An arginine juts from the middle of a target helix, with more arginines on either side and a strip of leucine and isoleucine alongside. It belongs to a helix-turn-helix transcriptional regulator from Bacillaceae, and our binder is an antibody Fv. All structures and binding effects here are computer predictions, with no laboratory measurement behind them.

Target: MQEIEFQLRGKVIRLARLMKNCRPRDFAKMASVDADYLSKIEREVRSMSRLNEIRLLRALRELGVTDAQLAALQIIVEHDEGKFDE

Starting design: VH: QVQLQQSGPRLVRPSQTLSLTCAISGDSINSDDAFWSWIRQSPSRGLEWLGRTFFSEEQYNDYAVSVKSRITVNPDTSRNQFTLQLNSVTPEDTALYYCARELIRLTPFFSTYLDYWGQGTLVTVSS VL: QSALTQPASVSGSPGQSITISCTGTSSNIGGSNSVNWYQQHPDKAPKVLLYEVSKRASGVSSRFSGSKSGNTASLTISGLQAEDQADYHCSSDYGYRVNVFGGGTKLTVL

Structure prediction before any mutation:
């Protein structure tokens, strides 16, 4: 495979939201998703549909989160979980 | 393997509605991996992305600001096709119109690109 | 005008390398990896060359490469060939909601 793909993590969404000091209720409203659903997504106890994944990413972009910041947060989450430590 | 076949009138009078159809083969209009998009090209404006539809669990559309008040893009799942309607056209809407598949990439950020294009339909708006 | 700025034309001789620029803002190219390049020969639909800044579409020669720095994306074509003579268009995302195109660049192979 010529490309490296990261799967969007609920933990990354949560960290990105927190980085912008955005409350869960306000973020859920921005993304047009249910607040309880957002909580489950951020805790990674529920999967995202493709449309809801797009909605959440659009809301993060509205908060000013760049693609570089999302990629950096993905690395932080993976490192915290020990995926880079041997 | 994916093919997009366009059809529709090539001459439209000012103030009327421009309507085009794009038939899909080799993929499904309700794919979770793609938007279905319209683009036009003119000498004065170059390539101009007009809008797209996503239809999986529900319909979700995005439109360019420049045409947002006049454009509708609709899927037709029974015929595996999608349409462009552009209302109240003027001679400035004269262009070569393309439909395209806009492939969705999530890595973990959102990106898209237009990987299959229709053959193009030159639409002239004149009185 | 176009949301993304490209030179109107560039030229090069066979075997040379050329670079085509595409300048936007922090709201599109600068903040987004959704940066694409399309090749268009006369009377043909555009064909995707690069996506996500630097990834080559299937069947695209490694002579085509892409990069970005700040708000400017670049397409580089090495080892120019006569068949590379075409129009080249860049595009980028805005807000994950709409796409914007550059004005296009006509490449002449001398």

That arginine is R58. Binder residues carry HC or LC, for heavy or light chain, and are numbered sequentially along each; unprefixed residues are the target's. Initially, the heavy chain covers R50, L51, I54 and R55 and extends CDR-H3 toward the target's N-terminal loop, while the light chain meets R58, R61 and D67.

Let's start with HC E58W and LC N33K. Predicted binding is far worse. HC E58 pairs with R55, and LC N33 makes a backbone hydrogen bond with D67. Losing the salt bridge may matter, but the variant cannot be placed reliably, so its contacts offer no explanation.

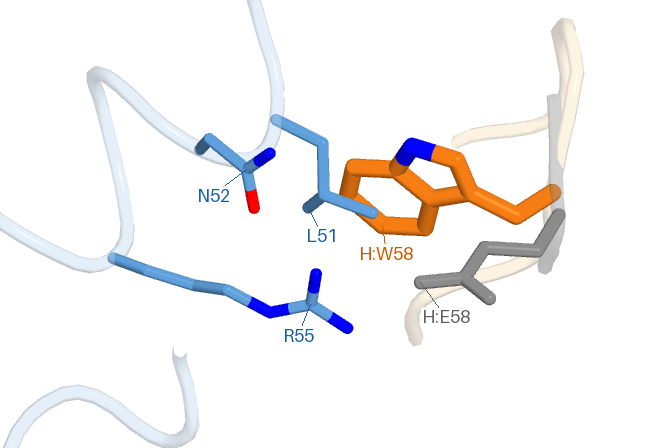
HC E58W, overlaid on the earlier pose near L51, N52 and R55, with the old side chain gray, the new one orange and target residues blue. In every panel, a dashed line is a polar contact in that particular model; the text follows the consensus of the predictions, so the two can differ.

Modelling LC K55V with LC R97E suggests roughly unchanged binding. The valine gives up only a faint contact with E3. The glutamate removes a positive charge beside R58 but sacrifices a salt bridge to E62, so the effects may cancel. We keep the starting design.

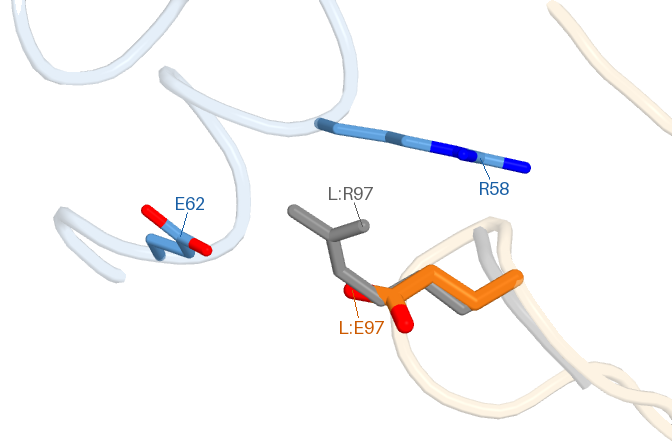
LC R97E beside target R58 and E62.

With HC F109H and LC S32G, affinity will probably fall. The original phenylalanine rests against D67, while the serine grazes R61 and D67. The variant has no dependable pose, which leaves the cause open.

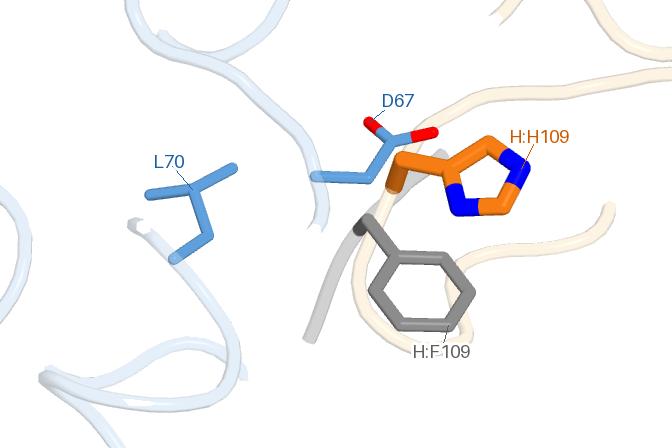
HC F109H with target D67 and L70.

The next step tests HC T107Y and LC S34G, and the prediction is unfavorable. The tyrosine lies against Q7 instead of E5, and the glycine loses a light touch on D67. Neighboring CDR-H3 contacts with E5, L8 and E53 disappear, suggesting that the larger ring may unsettle the loop.

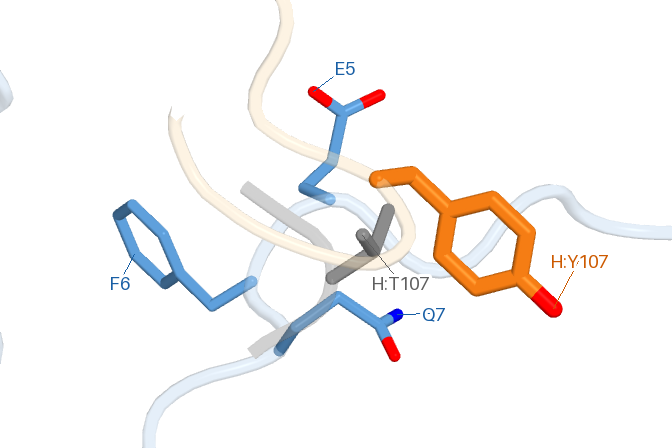
HC T107Y near target E5, F6 and Q7.

Swapped into the best design so far, HC R105N, HC L106R and LC Y96K leave predicted binding about the same. HC 105 loses its salt bridges to E3 and E5, while HC R106 gains one to E53, though close to the positive R50. LC 96 lets go of L57, R58, R61 and D67. The pose shifts, and new heavy-chain packing on R50 and I54 may compensate. None of these changes is kept.

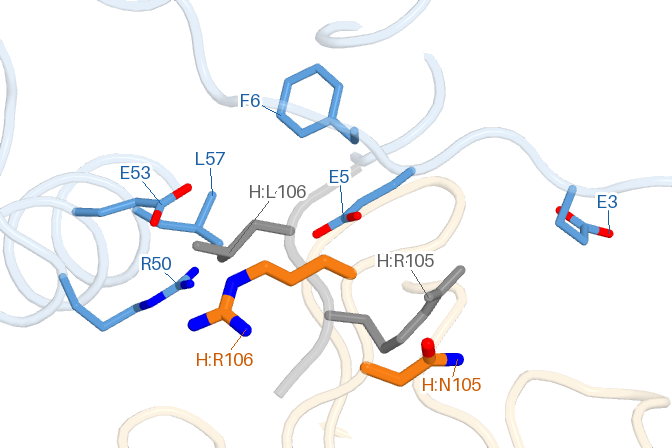
HC L106R and HC R105N with target E3, E5, R50 and E53.

Let's talk about LC R97D alone. It makes little difference to modelled binding. As with glutamate, both the like-charge encounter with R58 and the salt bridge to E62 go. The aspartate finds no steady partner and is set aside.

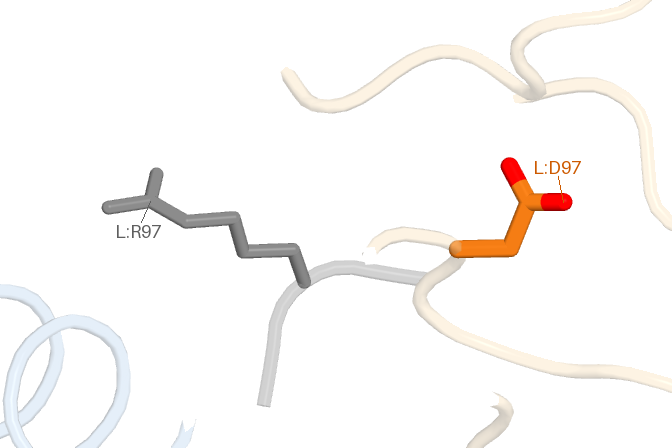
LC R97D, with the old binder overlaid on the new pose and no target residue near enough to draw.

Modelling HC F55L, HC E57D and LC N99T suggests similar binding, and they are dropped. Of the original residues, only HC E57 even brushes the target, at S49. No replacement makes a lasting contact, which probably explains the indifference.

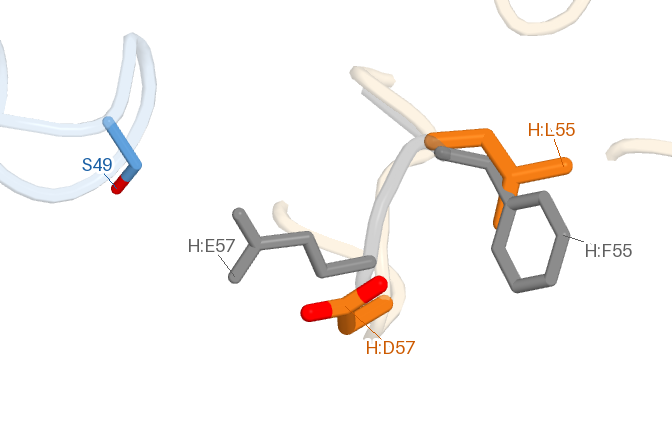
HC E57D and HC F55L with target S49.

With HC P108V, LC S27G and LC R97S, affinity is expected to rise. Proline packs against F6 and L8 but has no backbone NH to donate. Valine has one, and it now forms a backbone-to-backbone hydrogen bond with F6 while its side chain meets L70, A71 and Q74. Next door, HC T107 bonds to the backbone of L8.

That strand-like pairing is a plausible source of the gain, although the changes are not tested separately. LC 27 still only grazes R61, and LC S97 gives up the E62 salt bridge while removing a positive charge near R58. All three are carried forward.

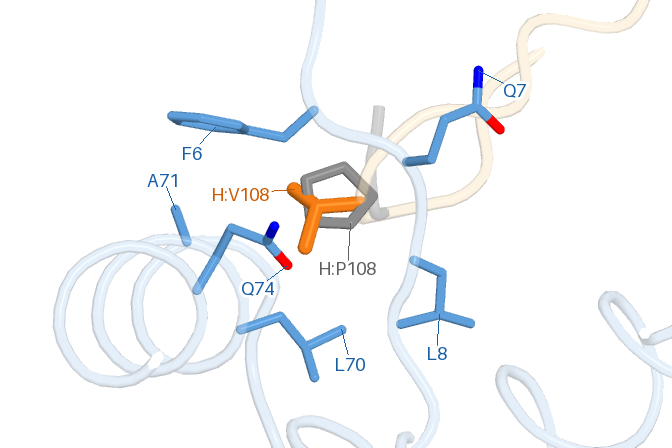
HC P108V among target F6, L8, L70, A71 and Q74.

For HC F110L with LC Y94D, the computed verdict is favorable. The leucine settles against L57 and R58, where phenylalanine touched I54. LC D94 makes a backbone hydrogen bond with R58 that tyrosine lacked, and its charge may suit this arginine-rich helix. R58 meanwhile leaves HC Y60 and HC D62. Either change could drive the gain, and both join the best design so far.

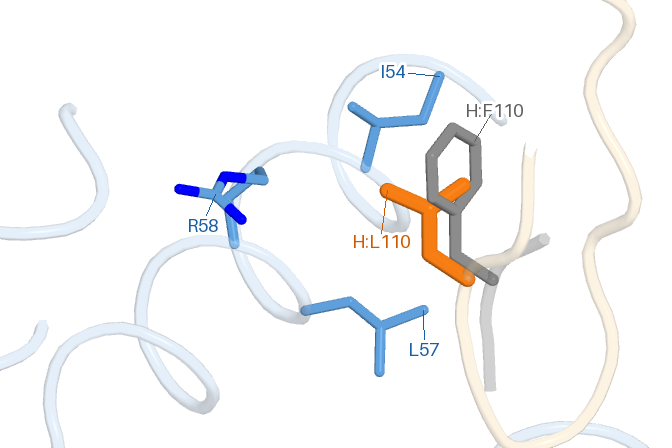
HC F110L beside target I54, L57 and R58.

Placed in that design, HC Y60S and LC S32K sharply impair predicted binding. Tyrosine spans L51, I54 and R55, whereas serine reaches only L51. The lysine presses a positive charge against R61, which loses its hydrogen bond with LC G31. Reduced packing and repulsion could both contribute.

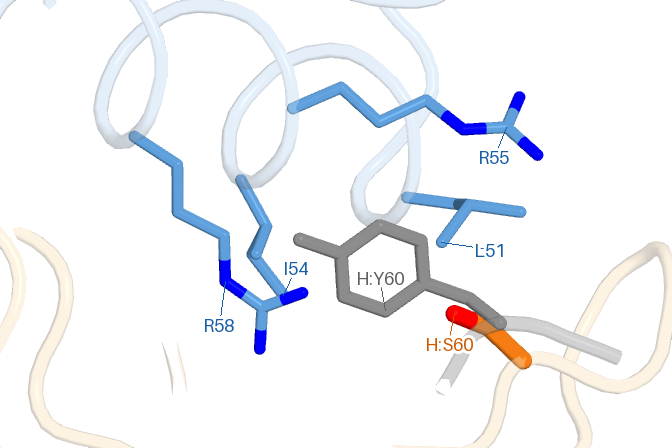
HC Y60S facing target L51, I54, R55 and R58.

Now consider HC V108F, LC D93W and LC D94Y. Together they hurt modelled binding. Phenylalanine keeps the F6 backbone bond and much of valine's packing. The light chain looks the likelier culprit: LC 93 loses its salt bridges to R58 and R61, LC 94 loses its bond to R58, and neither of those new rings finds a steady contact.

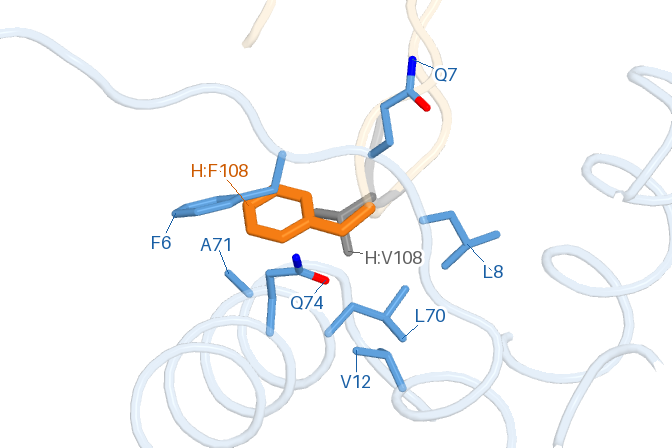
HC V108F among target F6, L8, L70, A71 and Q74.

Modelling LC S32T, LC D93T and LC V98Y suggests poorer binding. LC T32 gains a hydrogen bond to D67, but the LC 93 salt bridges vanish again, and LC 98 no longer rests on R58. Backbone bonds from LC 94 and LC 95 to R58 also go, so CDR-L3 seems to hold this arginine as a unit.

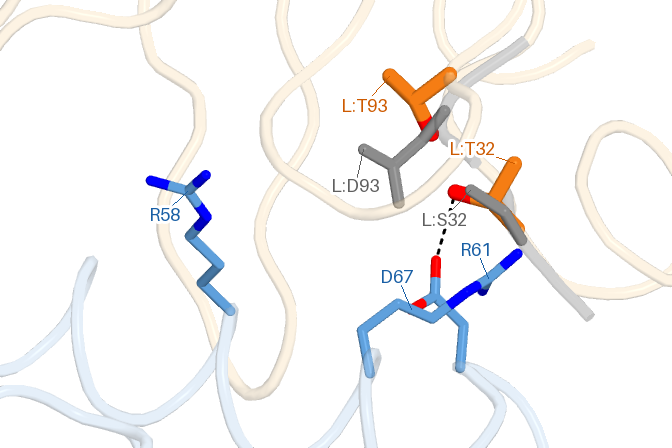
LC S32T and LC D93T with target R58, R61 and D67.

Given HC F35I and LC G95H, affinity will probably decrease. Isoleucine loses the ring's contact with I54, and histidine trades a backbone bond with R58 for packing against R61. HC D33 also parts from R50, and HC Y60 from I54 and R55, so a looser hold on the helix may be responsible.

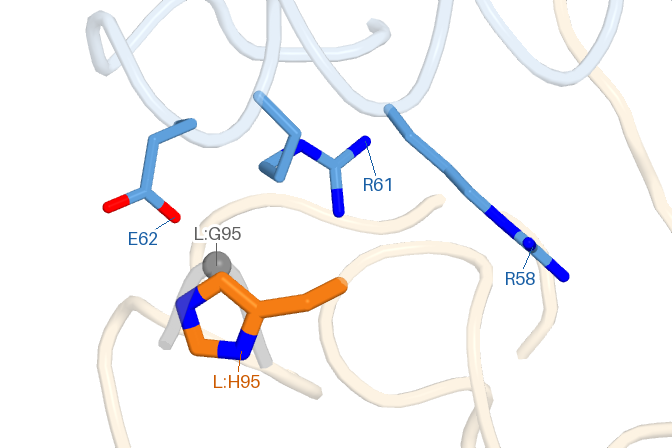
LC G95H near target R58, R61 and E62.

HC Y60E is evaluated alone, and the prediction is neutral. Glutamate keeps the L51 contact and forms salt bridges with R55 and R58, while the binder loses packing on I54. Charge pairing apparently makes up for the missing ring, something serine cannot offer. The tyrosine stays.

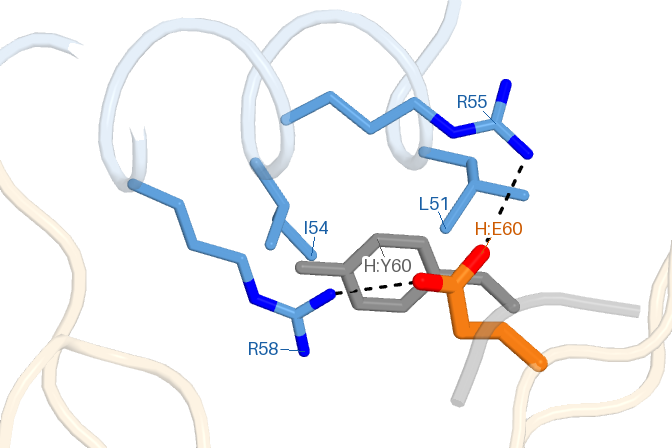
HC Y60E facing target L51, I54, R55 and R58.

Swapped into the best design so far, HC R105H hardly alters predicted binding and is not kept. The salt bridge to E5 disappears, and histidine makes no stable contact. Together with the earlier asparagine, this suggests that the bridge contributes little.

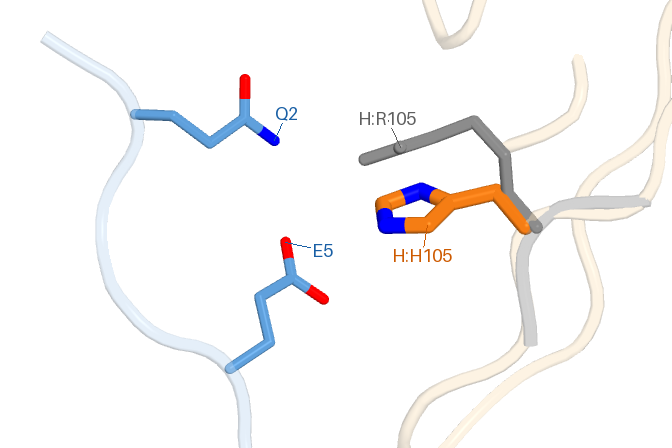
HC R105H with target Q2 and E5.

Let's look at LC S32Y. Computed binding stays about level. Where serine skims R61 and D67, tyrosine packs against R61, T66 and D67 and hydrogen-bonds to the V65 backbone. However, LC G31 loses its bond to R61 and LC D93 its bridge to R58, perhaps offsetting the gains. The serine remains.

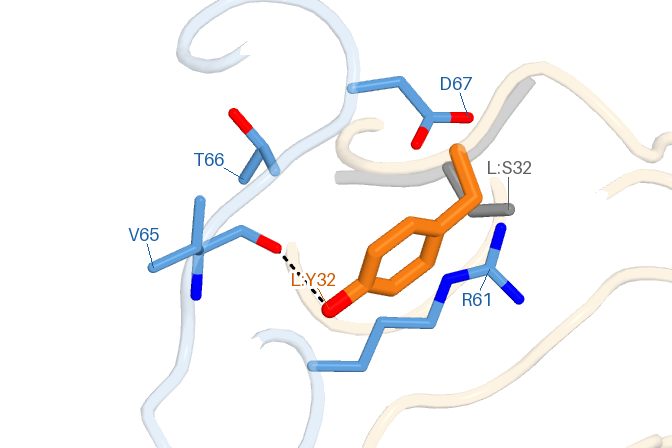
LC S32Y beside target R61, V65, T66 and D67.

Modelling LC G95R suggests better binding. Arginine preserves glycine's backbone bond with R58, lies along R61, E62 and G64, and hydrogen-bonds to the backbones of E62 and L63. A positive residue may seem odd here, but its long side chain reaches the end of the helix, where exposed carbonyls generally welcome one. That probably explains the gain, and the change is kept.

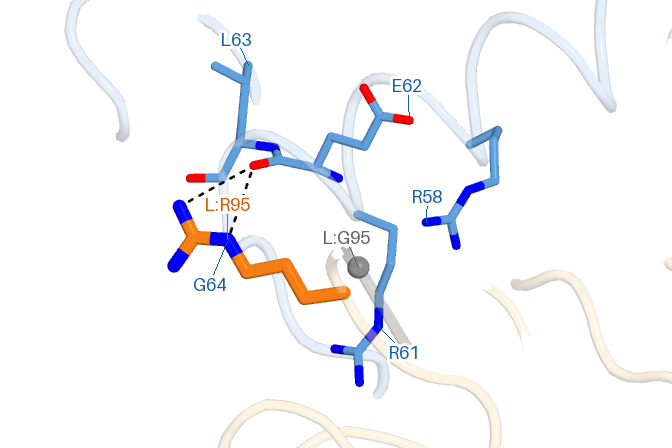
LC G95R with target R58, R61, E62, L63 and G64.

With HC V108P, LC R95G and LC S97R, all returns to starting residues, affinity is expected to drop. Proline loses the F6 backbone bond, glycine cannot reach the helix end, and arginine regains E62 at the price of sitting beside R58. This fits the earlier explanations without separating them, and the reversions are discarded.

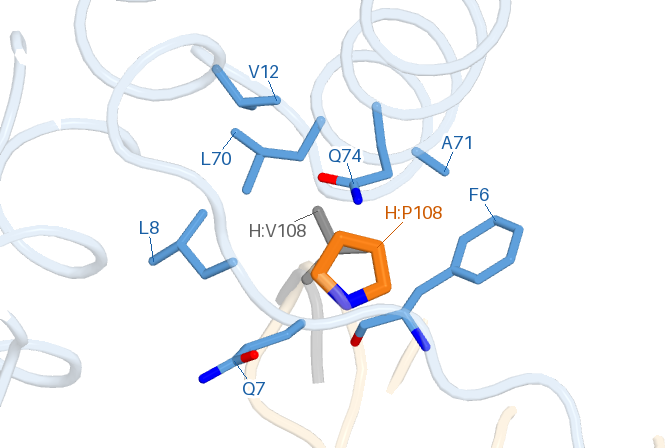
HC V108P among target F6, L8, L70, A71 and Q74.

The best design overall carries HC P108V and HC F110L, plus LC S27G, LC Y94D, LC G95R and LC R97S. It is predicted to bind far better than the start, with a confidently modelled interface.

Final design: VH: QVQLQQSGPRLVRPSQTLSLTCAISGDSINSDDAFWSWIRQSPSRGLEWLGRTFFSEEQYNDYAVSVKSRITVNPDTSRNQFTLQLNSVTPEDTALYYCARELIRLTVFLSTYLDYWGQGTLVTVSS VL: QSALTQPASVSGSPGQSITISCTGTSGNIGGSNSVNWYQQHPDKAPKVLLYEVSKRASGVSSRFSGSKSGNTASLTISGLQAEDQADYHCSSDDRYSVNVFGGGTKLTVL

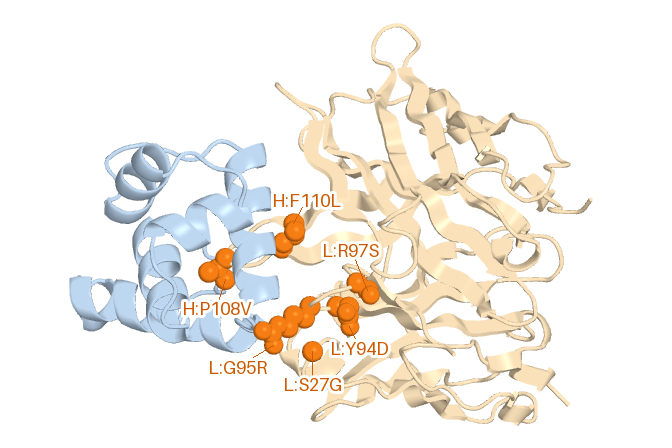
The final complex, with the target pale blue, the binder pale orange and side chains that differ from the start as orange spheres.

So what does this target want? Around R58 and R61, the predictions favor a CDR-L3 with aspartates at LC 93 and LC 94, a compact valine at LC 98, and an arginine at LC 95 reaching the backbone of E62 and L63. That arginine is the only improvement shown by a change on its own. Charge seems to need a partner, since an acid at LC 97 brings no predicted benefit.

In CDR-H3, they favor backbone pairing of HC 107 and HC 108 with L8 and F6, a hydrophobic residue with a free NH at HC 108, and leucine at HC 110 against L57. Aromatics at HC 35, HC 54 and HC 60 cover L51 and I54, though glutamate does about as well at HC 60. Acids at HC 33 and HC 58 meet R50 and R55, while HC 105 tolerates substitution.

The warnings come from combined changes, so they are less certain. The predictions argue against removing the acid at LC 93, putting proline at HC 108, placing lysine against R61, or stripping packing from I54 with nothing to replace it.